# Side-chain swaps in a minibinder for a Gluconacetobacter regulator

The target was a helix-turn-helix transcriptional regulator from Gluconacetobacter, or possibly one domain of it.

Target sequence: MSKQRYAWVEDESRDEMSLILDGRRAGALIPWKDKGGDQPTGWTCVMVRDDGSDHELMPPDAFWTPLATAQRFLLDAVGLSPVEEPPADNPPMRSIHLMPKGRDVALTRTIAAILRREREKCGMSRADLALAVGVRTDLVRDWEAGAMQPRLVRLLDALSVLGALPSAMDEILAEDAKIWGVQA

Starting binder: MDKDLRRMFKTVFKTLSSFLKQGKIEKARELAEIFDDAYEKYSNLKNKSEKKEKAMIKYLERQIKKIEDS

Computed backbone of the complex, before any changes:
Amino acid sequence: MSKQRYAWVEDESRDEMSLILDGRRAGALIPWKDKGGDQPTGWTCVMVRDDGSDHELMPPDAFWTPLATAQRFLLDAVGLSPVEEPPADNPPMRSIHLMPKGRDVALTRTIAAILRREREKCGMSRADLALAVGVRTDLVRDWEAGAMQPRLVRLLDALSVLGALPSAMDEILAEDAKIWGVQA
Amino acid sequence: MDKDLRRMFKTVFKTLSSFLKQGKIEKARELAEIFDDAYEKYSNLKNKSEKKEKAMIKYLERQIKKIEDS
């Protein structure tokens, strides 16, 4: 087997570090940054399929993989036989809105109760709150039914609109501490 | 939920409450957005593991410190 030549090439138009193997793009490292950051905080990988498309190749530390680790991971992957298939193309699960477990069930119910209480104190309908936060009314309904936990940024927006910060966050922390203190 | 995730949630909520009590609403929102993004990415992983969980937790700890110091 002859030596394979490869190079890492920054490609600003793709926002990536491309792996050029024998003169062709074989894959790439995808940088991940925090909000407002200039420098990557981690790297993931893509590998080029036979049809020229990219497919995700998730390294062991996921979106927080250091550069050198991601480089080794991708190099190893492109040296493997084509018989190794990428992970199944299952659709992504819904975000943190999915079925809560143990502590999350109790916390979700606490958040739901606080949101409903504070909204009713303000005389706002669910639609009024949804408009003020910038979400669908169905989402507010789901939050208050305990069907899902809101994203933290949305929870902060809702509590801010309702004039319930910071007191509602302290209430949530106190309930979380009671739940884990009793259960643990 | 395991002990490491519980500790991470507690740390995030305590930090949010601290920013809010200091009137630092923009920092609270920044942390909330960073947490939401990281946890969504973790939750959507096809193959979760203790290593990936620890990587997310280390990332969030770095972001908290960065925001606190900004």

All structures were computer models, and their effects on binding were predicted rather than measured.

## Trial 1: K10F

Binder K10, in helix 1, only grazed target L173. The K10F variant was predicted to be better able to bind, and it became the current lead. F10 lay against target L173 and A177, probably covering this nonpolar patch better than lysine could. The pose shifted, and binder F13 lost target I172 and L173.

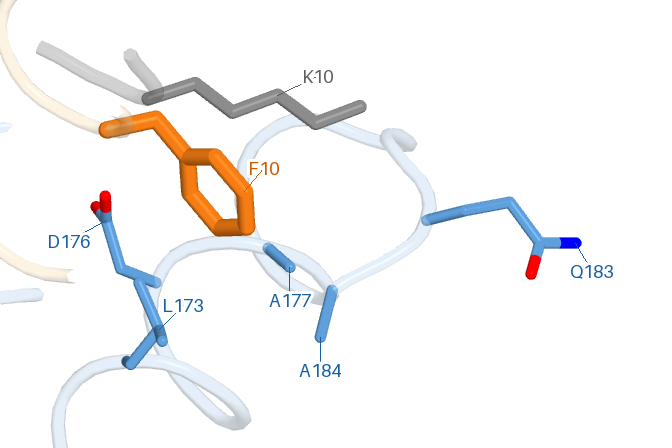
K10F is shown near target L173, D176 and A177, with the old side chain gray, the new one orange and target residues blue. In every panel, a dashed line is a polar contact in that particular model; the discussion ignores those that don't recur across predictions.

## Trial 2: K21F, D36N and L45K

Binder K21 touched target P166 and paired with D170. Binder D36, in helix 2, met target R151 and hydrogen-bonded to the backbone of L152 and V153, while the binder's loop residue L45 had no steady partner. Predicted affinity fell far below the current lead's, and no reliable pose emerged. Removing the charge at 21 or 36 may have been costly, but the swaps were not separated.

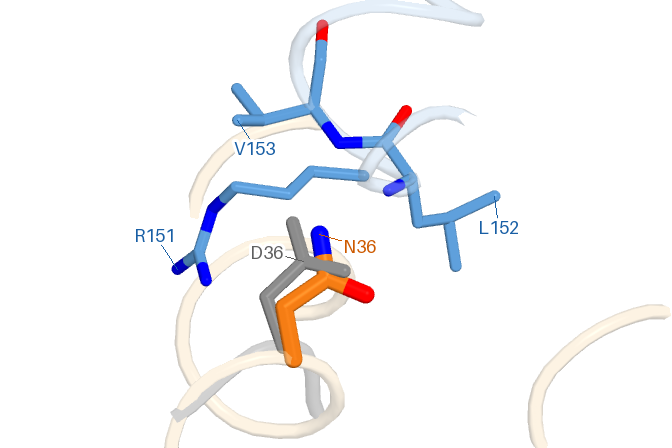
D36N is laid onto the earlier pose beside target R151, L152 and V153.

## Trial 3: F13R, L16V and S43Q

Binder F13 and L16, in helix 1, both rested on target L152; binder S43 had no lasting contact. Together, the swaps appeared to favor binding in the model, and all were carried forward.

In a shifted pose, R13 hydrogen-bonded to target Q149 and formed a salt bridge with D176. V16 touched target L152 and L156, while Q43 stayed free. Binder F10 gained target D176 and V182, although binder R6, S17 and L20 lost contacts with D176, D170 and M169, respectively. Arginine plausibly suited the polar edge of this nonpolar surface, but no swap could be credited alone.

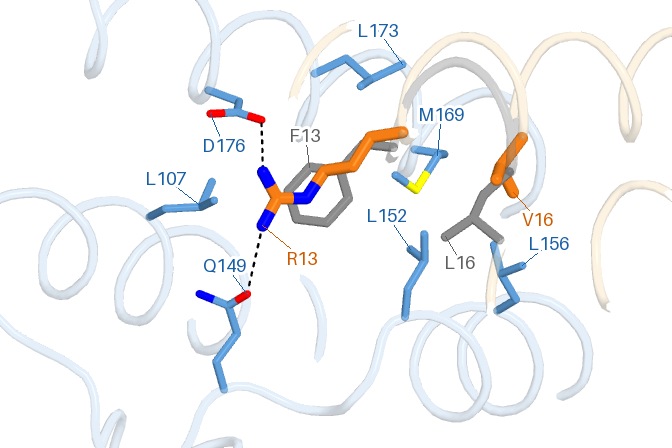
F13R and L16V are shown with target Q149, L152, L156 and D176.

## Trial 4: A32Y, D36Y and L45A

Binder A32, in helix 2, sat against target L152 and V153. Binder D36 now added a salt bridge with target R151 to its backbone bonds, and binder L45 touched target W32. The variant was predicted to be far less able to bind and could not be placed confidently. The tyrosines may have crowded a close-fitting site, and Y36 could not reproduce the salt bridge.

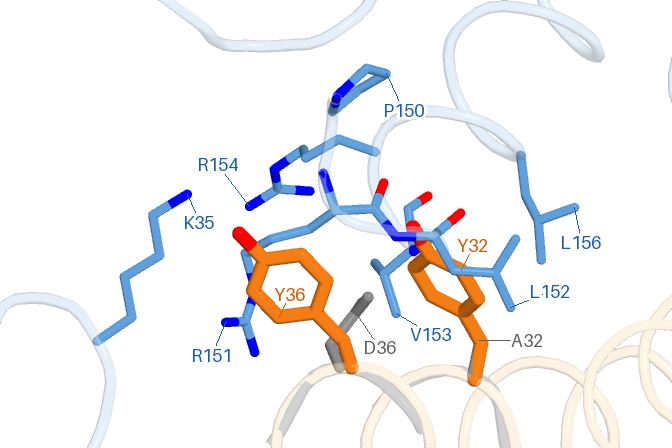
D36Y and A32Y are laid onto the earlier pose near target R151, L152 and V153.

## Trial 5: V16Y, Y39N and Y59N

Binder V16 contacted target L152 and L156. Binder Y39, in helix 2, touched target L98 and hydrogen-bonded to D104, while binder Y59, in helix 3, met target A62. Computed affinity was far lower than the current lead's, with no dependable pose. Crowding at 16 or the loss of aromatic surface at 39 and 59 could each have contributed.

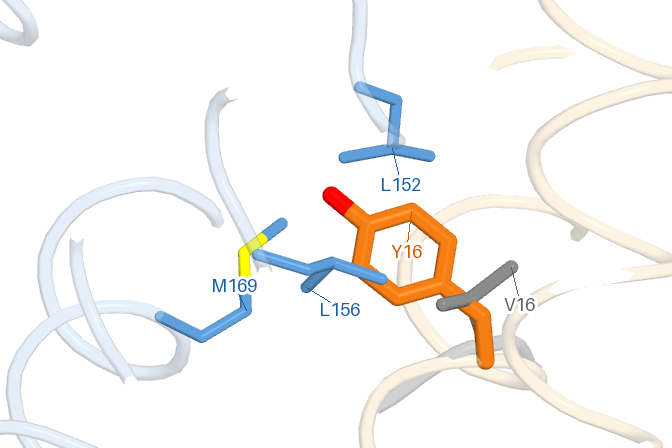
V16Y is laid onto the earlier pose among target L152, L156 and M169.

## Trial 6: R7Y, L20E and D36S

In binder helix 1, R7 brushed target V182, and L20 lay against target L156 and L165. Binder D36 held target R151 and the adjoining backbone. As a set, the swaps were predicted to strongly disfavor binding, and the pose was uncertain. Likely liabilities were a charge facing leucines at 20 and the missing carboxylate at 36.

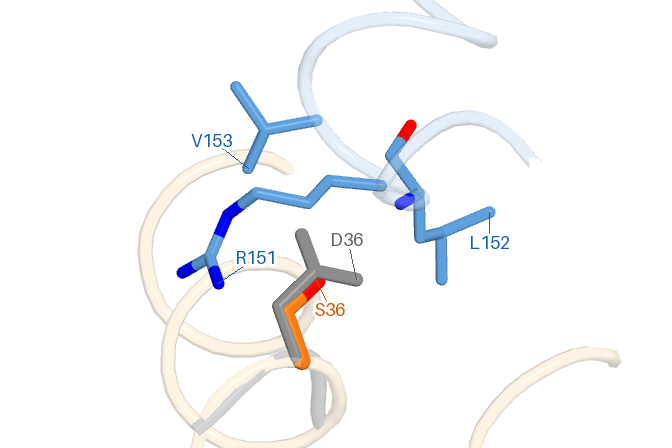
D36S is laid onto the earlier pose next to target R151, L152 and V153.

## Trial 7: R62K

Binder R62, in helix 3, had no steady target partner. R62K was expected to leave the binder about as able to bind, and it was not kept. K62 also stayed free and preserved the charge, which probably explained the tolerance. Elsewhere, binder S17 regained its hydrogen bond to target D170, and binder R29 moved away from target R154.

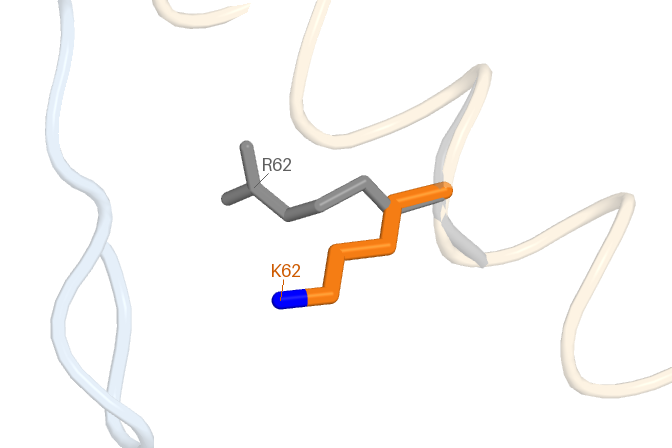
R62K is shown with the old binder laid onto the new pose and no target residue close enough to draw.

## Trial 8: A32P

Binder A32 lay against target L152 and V153. With proline there, predicted affinity was far lower than the current lead's. P32 kept those neighbors and reached target L156, and binder R13 and S17 gained contacts. However, binder V16 and F35 lost target L152, and binder K21 lost P166. Proline lacks the amide hydrogen that a helix uses for bonding, so it may have distorted helix 2 and the surrounding fit.

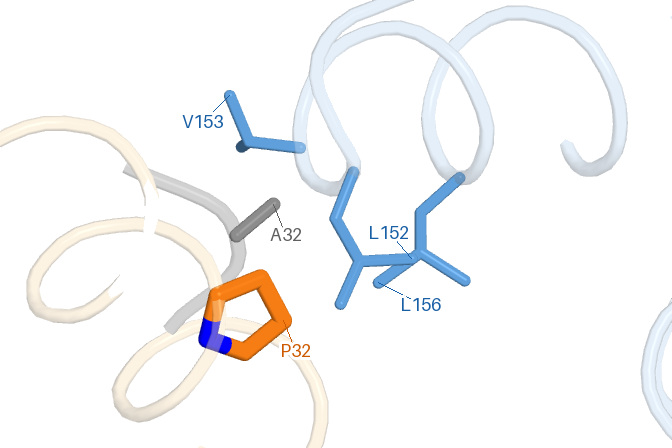
A32P is shown against target L152, V153 and L156.

## Trial 9: K46L

Binder K46 sat in a loop without a persistent target contact. Taken on its own, K46L appeared binding-neutral in the model and was not adopted. L46 found no partner either, so its nonpolar surface presumably went unused.

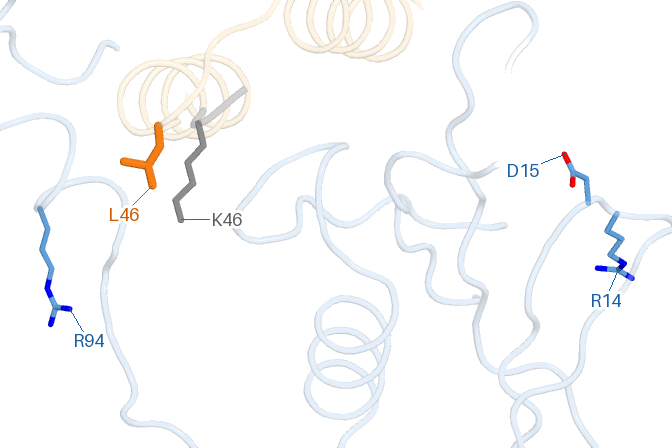
K46L is shown with target R14, D15 and R94.

## Trial 10: S49K, K52Y and A55T

Binder S49, in the loop, and K52, in helix 3, had no stable contacts, while binder A55 skimmed target M58. The variant was predicted to be far less able to bind. K49 stayed free, Y52 met target W32, and T55 grazed target K33 and W64. The pose shifted, adding hydrogen bonds elsewhere but separating binder F10, D37 and K41 from target V182, W64 and W32, respectively. Y52 may have displaced K41, although the contacts did not clearly explain so large a drop.

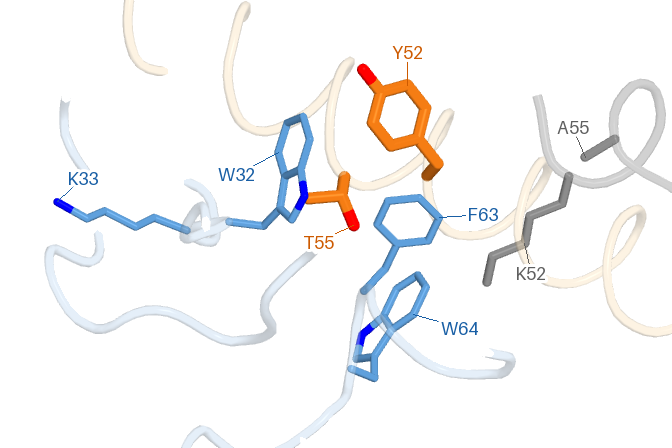
K52Y and A55T are shown near target W32, K33 and W64, with the old binder laid onto the new pose.

## Trial 11: K21R, D37I and K51E

Binder K21 touched target P166 and paired with D170. Binder D37, in helix 2, touched target W64 and paired with R151, while binder K51, in helix 3, was free. Modelled affinity was lower than the current lead's. R21 preserved the lysine's contacts, but I37 met only target M93, and E51 approached the like-charged target D54. Binder D36 also lost its bridge to target R151, and binder K41 lost W64. Poorer charge matching was a plausible cause.

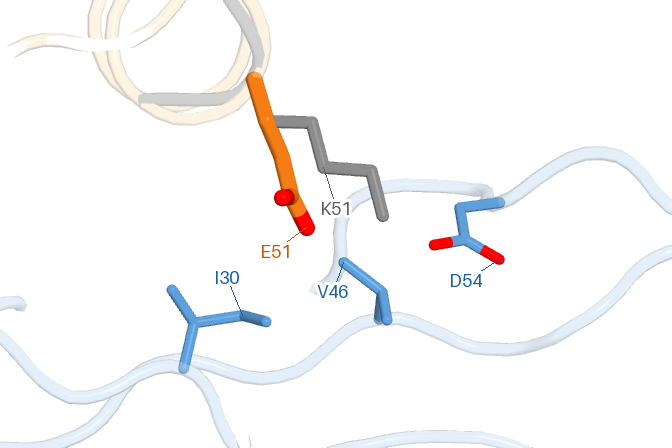
K51E is shown near target I30, V46 and D54, with the old binder laid onto the new pose.

## Trial 12: R29K

Binder R29, in helix 2, paired with target D157 but lay near the positive R154. By itself, R29K was computed to be about neutral for binding, and the current lead was retained. K29 kept the salt bridge without the close approach to target R154, suggesting that either basic residue served and that any repulsion was minor.

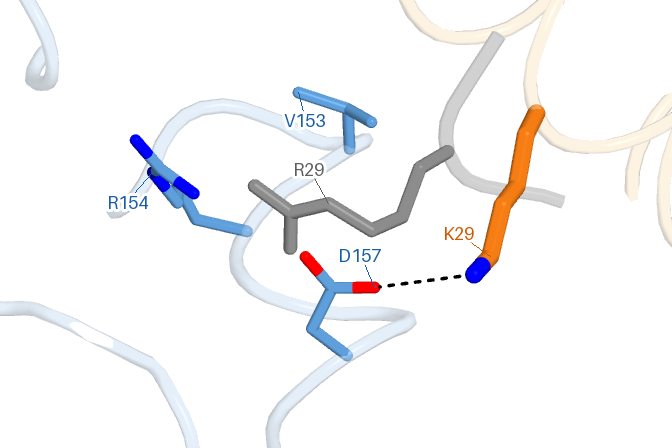
R29K is shown with target V153, R154 and D157.

## Trial 13: V16I, L20Y and D36S

Binder V16 and L20 covered target L152, L156 and L165, and binder D36 bonded to target R151 and the L152–V153 backbone. The swaps were expected to leave the binder far less able to bind.

Both I16 and Y20 lost target L156, although Y20 hydrogen-bonded to target S160. S36 kept the backbone bond to target L152 but lost the V153 bond and the salt bridge, while binder E33 paired with R151 instead. Serine seemed an incomplete substitute for aspartate, though the exposed leucine may also have mattered.

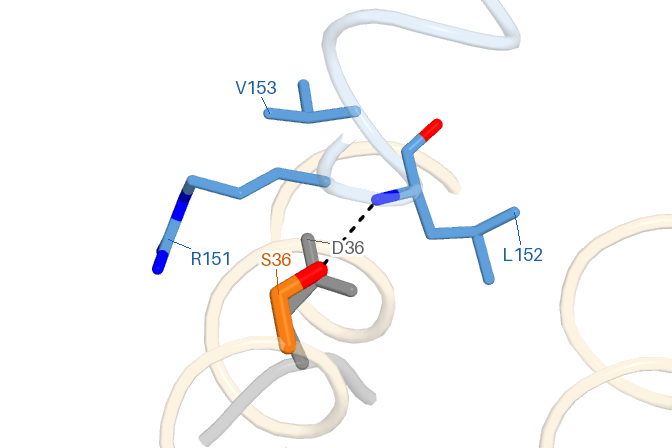
D36S is shown beside target R151, L152 and V153.

## Trial 14: F10L, R13F and K14W

Binder F10 spanned target L173, D176, A177 and V182. Binder R13 bonded to target Q149 and D176, and binder K14 touched L173. Predicted affinity dropped far below the current lead's. L10 retained only target D176, and W14 still met L173. F13 nestled among target L152, L155, M169, I172 and L173, but binder V16 lost L152 and binder D36 lost its salt bridge. The new nonpolar packing apparently could not offset the lost polar bonds and reduced coverage at 10.

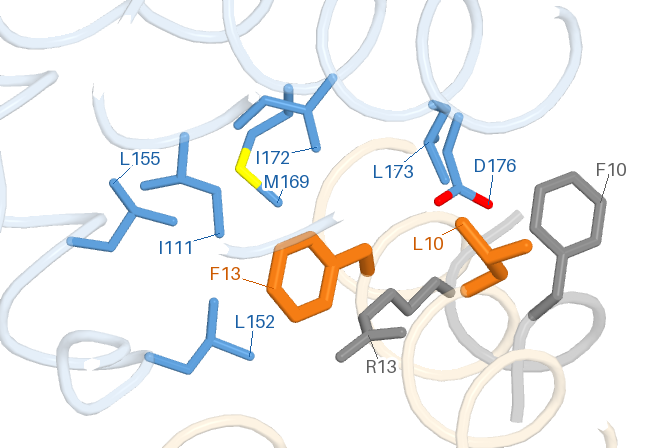
R13F and F10L are shown with target L152, M169, L173 and D176.

## Trial 15: K41T, L45M and K51Q

Binder K41, in helix 2, lay against target W32, F63 and W64 and paired with D34. Binder L45 touched target W32, and binder K51 was free. Together, the swaps were predicted to favor binding, and the variant became the current lead.

The pose shifted: T41 met target M58 and A62, M45 touched A62, and Q51 brushed D34 and W64. Binder R7 settled against target V182, while binder D37 left W64. The shorter residue at 41 may have let binder helix 3 sit better on the target's aromatic residues, but its effect was not isolated.

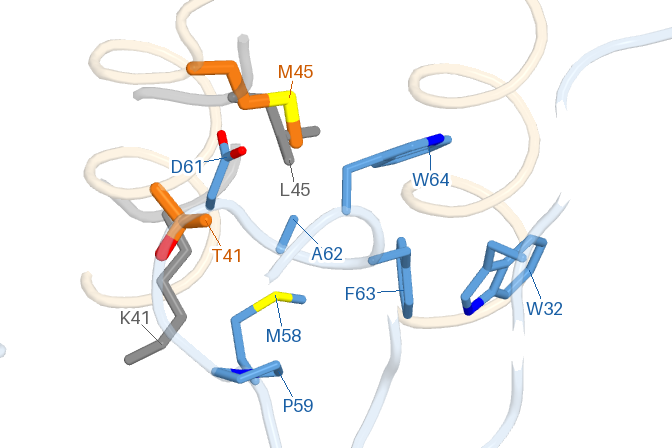
K41T and L45M are shown near target W32, M58, A62 and W64.

## Trial 16: L20V, A55M and K66R

Binder L20 touched target L156 and L165. In binder helix 3, A55 now met target W32 and F63, and K66 hydrogen-bonded to the backbone of target D54. The variant was predicted to be about as able to bind and was not carried forward. V20 kept only target L165, M55 kept the alanine's partners, R66 lost its bond, and binder Q51 gained target W32. These changes were perhaps small or offsetting.

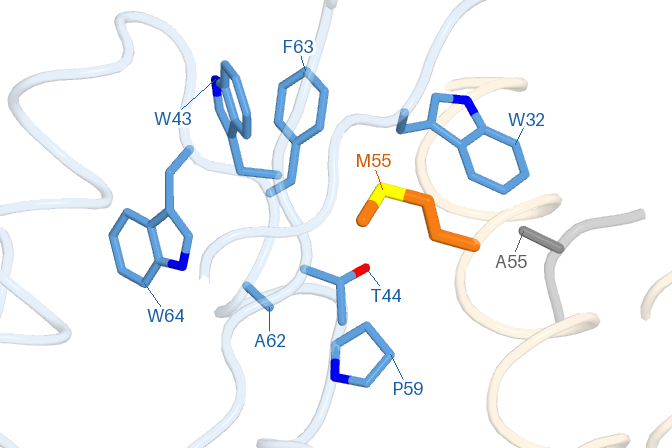
A55M is shown near target W32, F63 and W64.

## Trial 17: R6E

Binder R6, in helix 1, rested on target W180 near the like-charged R103. With R6E, computed affinity was lower than the current lead's. E6 still touched target W180, and binder S17 regained D170, but binder R7 lost V182. Arginine may have suited the tryptophan ring better than glutamate did, outweighing any repulsion.

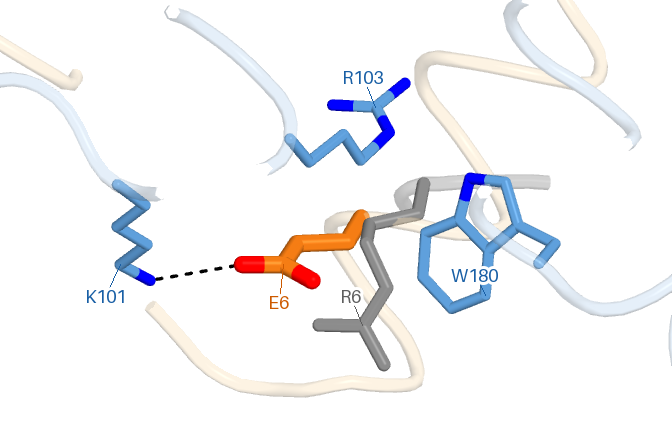
R6E is shown with target K101, R103 and W180.

## Trial 18: R6E, L20V and A55M

Binder R6 touched target W180, binder L20 touched L156 and L165, and binder A55 touched W32 and F63. Combined, the swaps appeared to disfavor binding in the model and were dropped. In a shifted pose, E6 paired with target R103, M55 added T44 and W64, and V20 lost L156. Binder R7 again lost target V182, and binder F10 and K14 lost L173. Looser packing along helix 1 probably outweighed the new salt bridge.

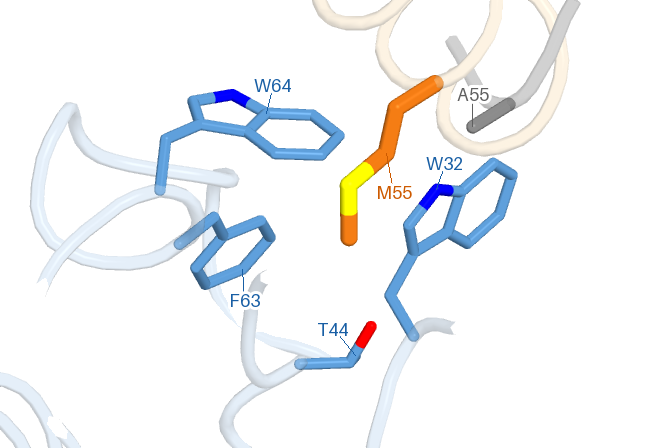
A55M is shown with target W32, T44, F63 and W64.

## Final design

The best design came from trial 15 and carried K10F, F13R, L16V, K41T, S43Q, L45M and K51Q. It had a confidently modelled interface and was predicted to bind far better than the starting binder.

Final binder: MDKDLRRMFFTVRKTVSSFLKQGKIEKARELAEIFDDAYETYQNMKNKSEQKEKAMIKYLERQIKKIEDS

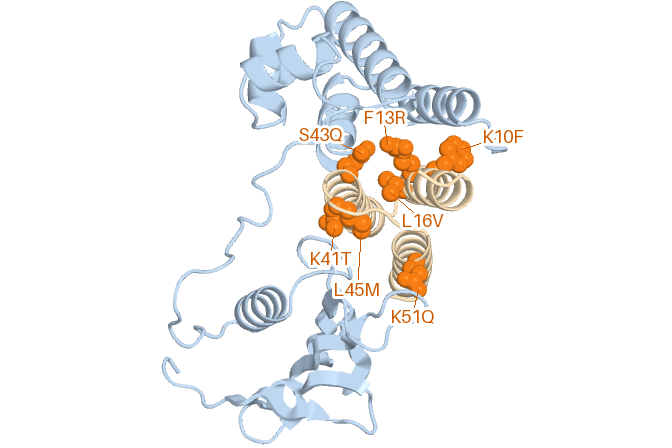
The final complex is shown with the target pale blue, the binder pale orange and the side chains that differ from the start as orange spheres.

## What the predictions favored

On binder helix 1, the predictions favored phenylalanine at 10 over target L173, A177 and V182, and arginine rather than glutamate at 6 against target W180. Both preferences were supported by single swaps. Grouped swaps pointed to arginine at 13 for target Q149 and D176, and to modest aliphatic residues at 16 and 20 for target L152, L156 and L165.

On binder helix 2, they favored a small, helix-compatible residue at 32 and aspartate at 36, facing target R151–V153. Every variant lacking D36 fared far worse, though each carried other swaps. Acidic binder residues at 37 and 40 also paired with target R151, and basic ones at 21 and 29 matched target D170 and D157. Binder T41, M45 and helix 3 covered the target surface around W32 and M58–W64, where some substitutions were tolerated.

The clearest swaps to avoid were proline at binder position 32 and glutamate at 6. With less certainty, the predictions also argued against removing the acids at 36 and 37, placing tyrosine at 16, 20 or 32, or putting a charge at 20.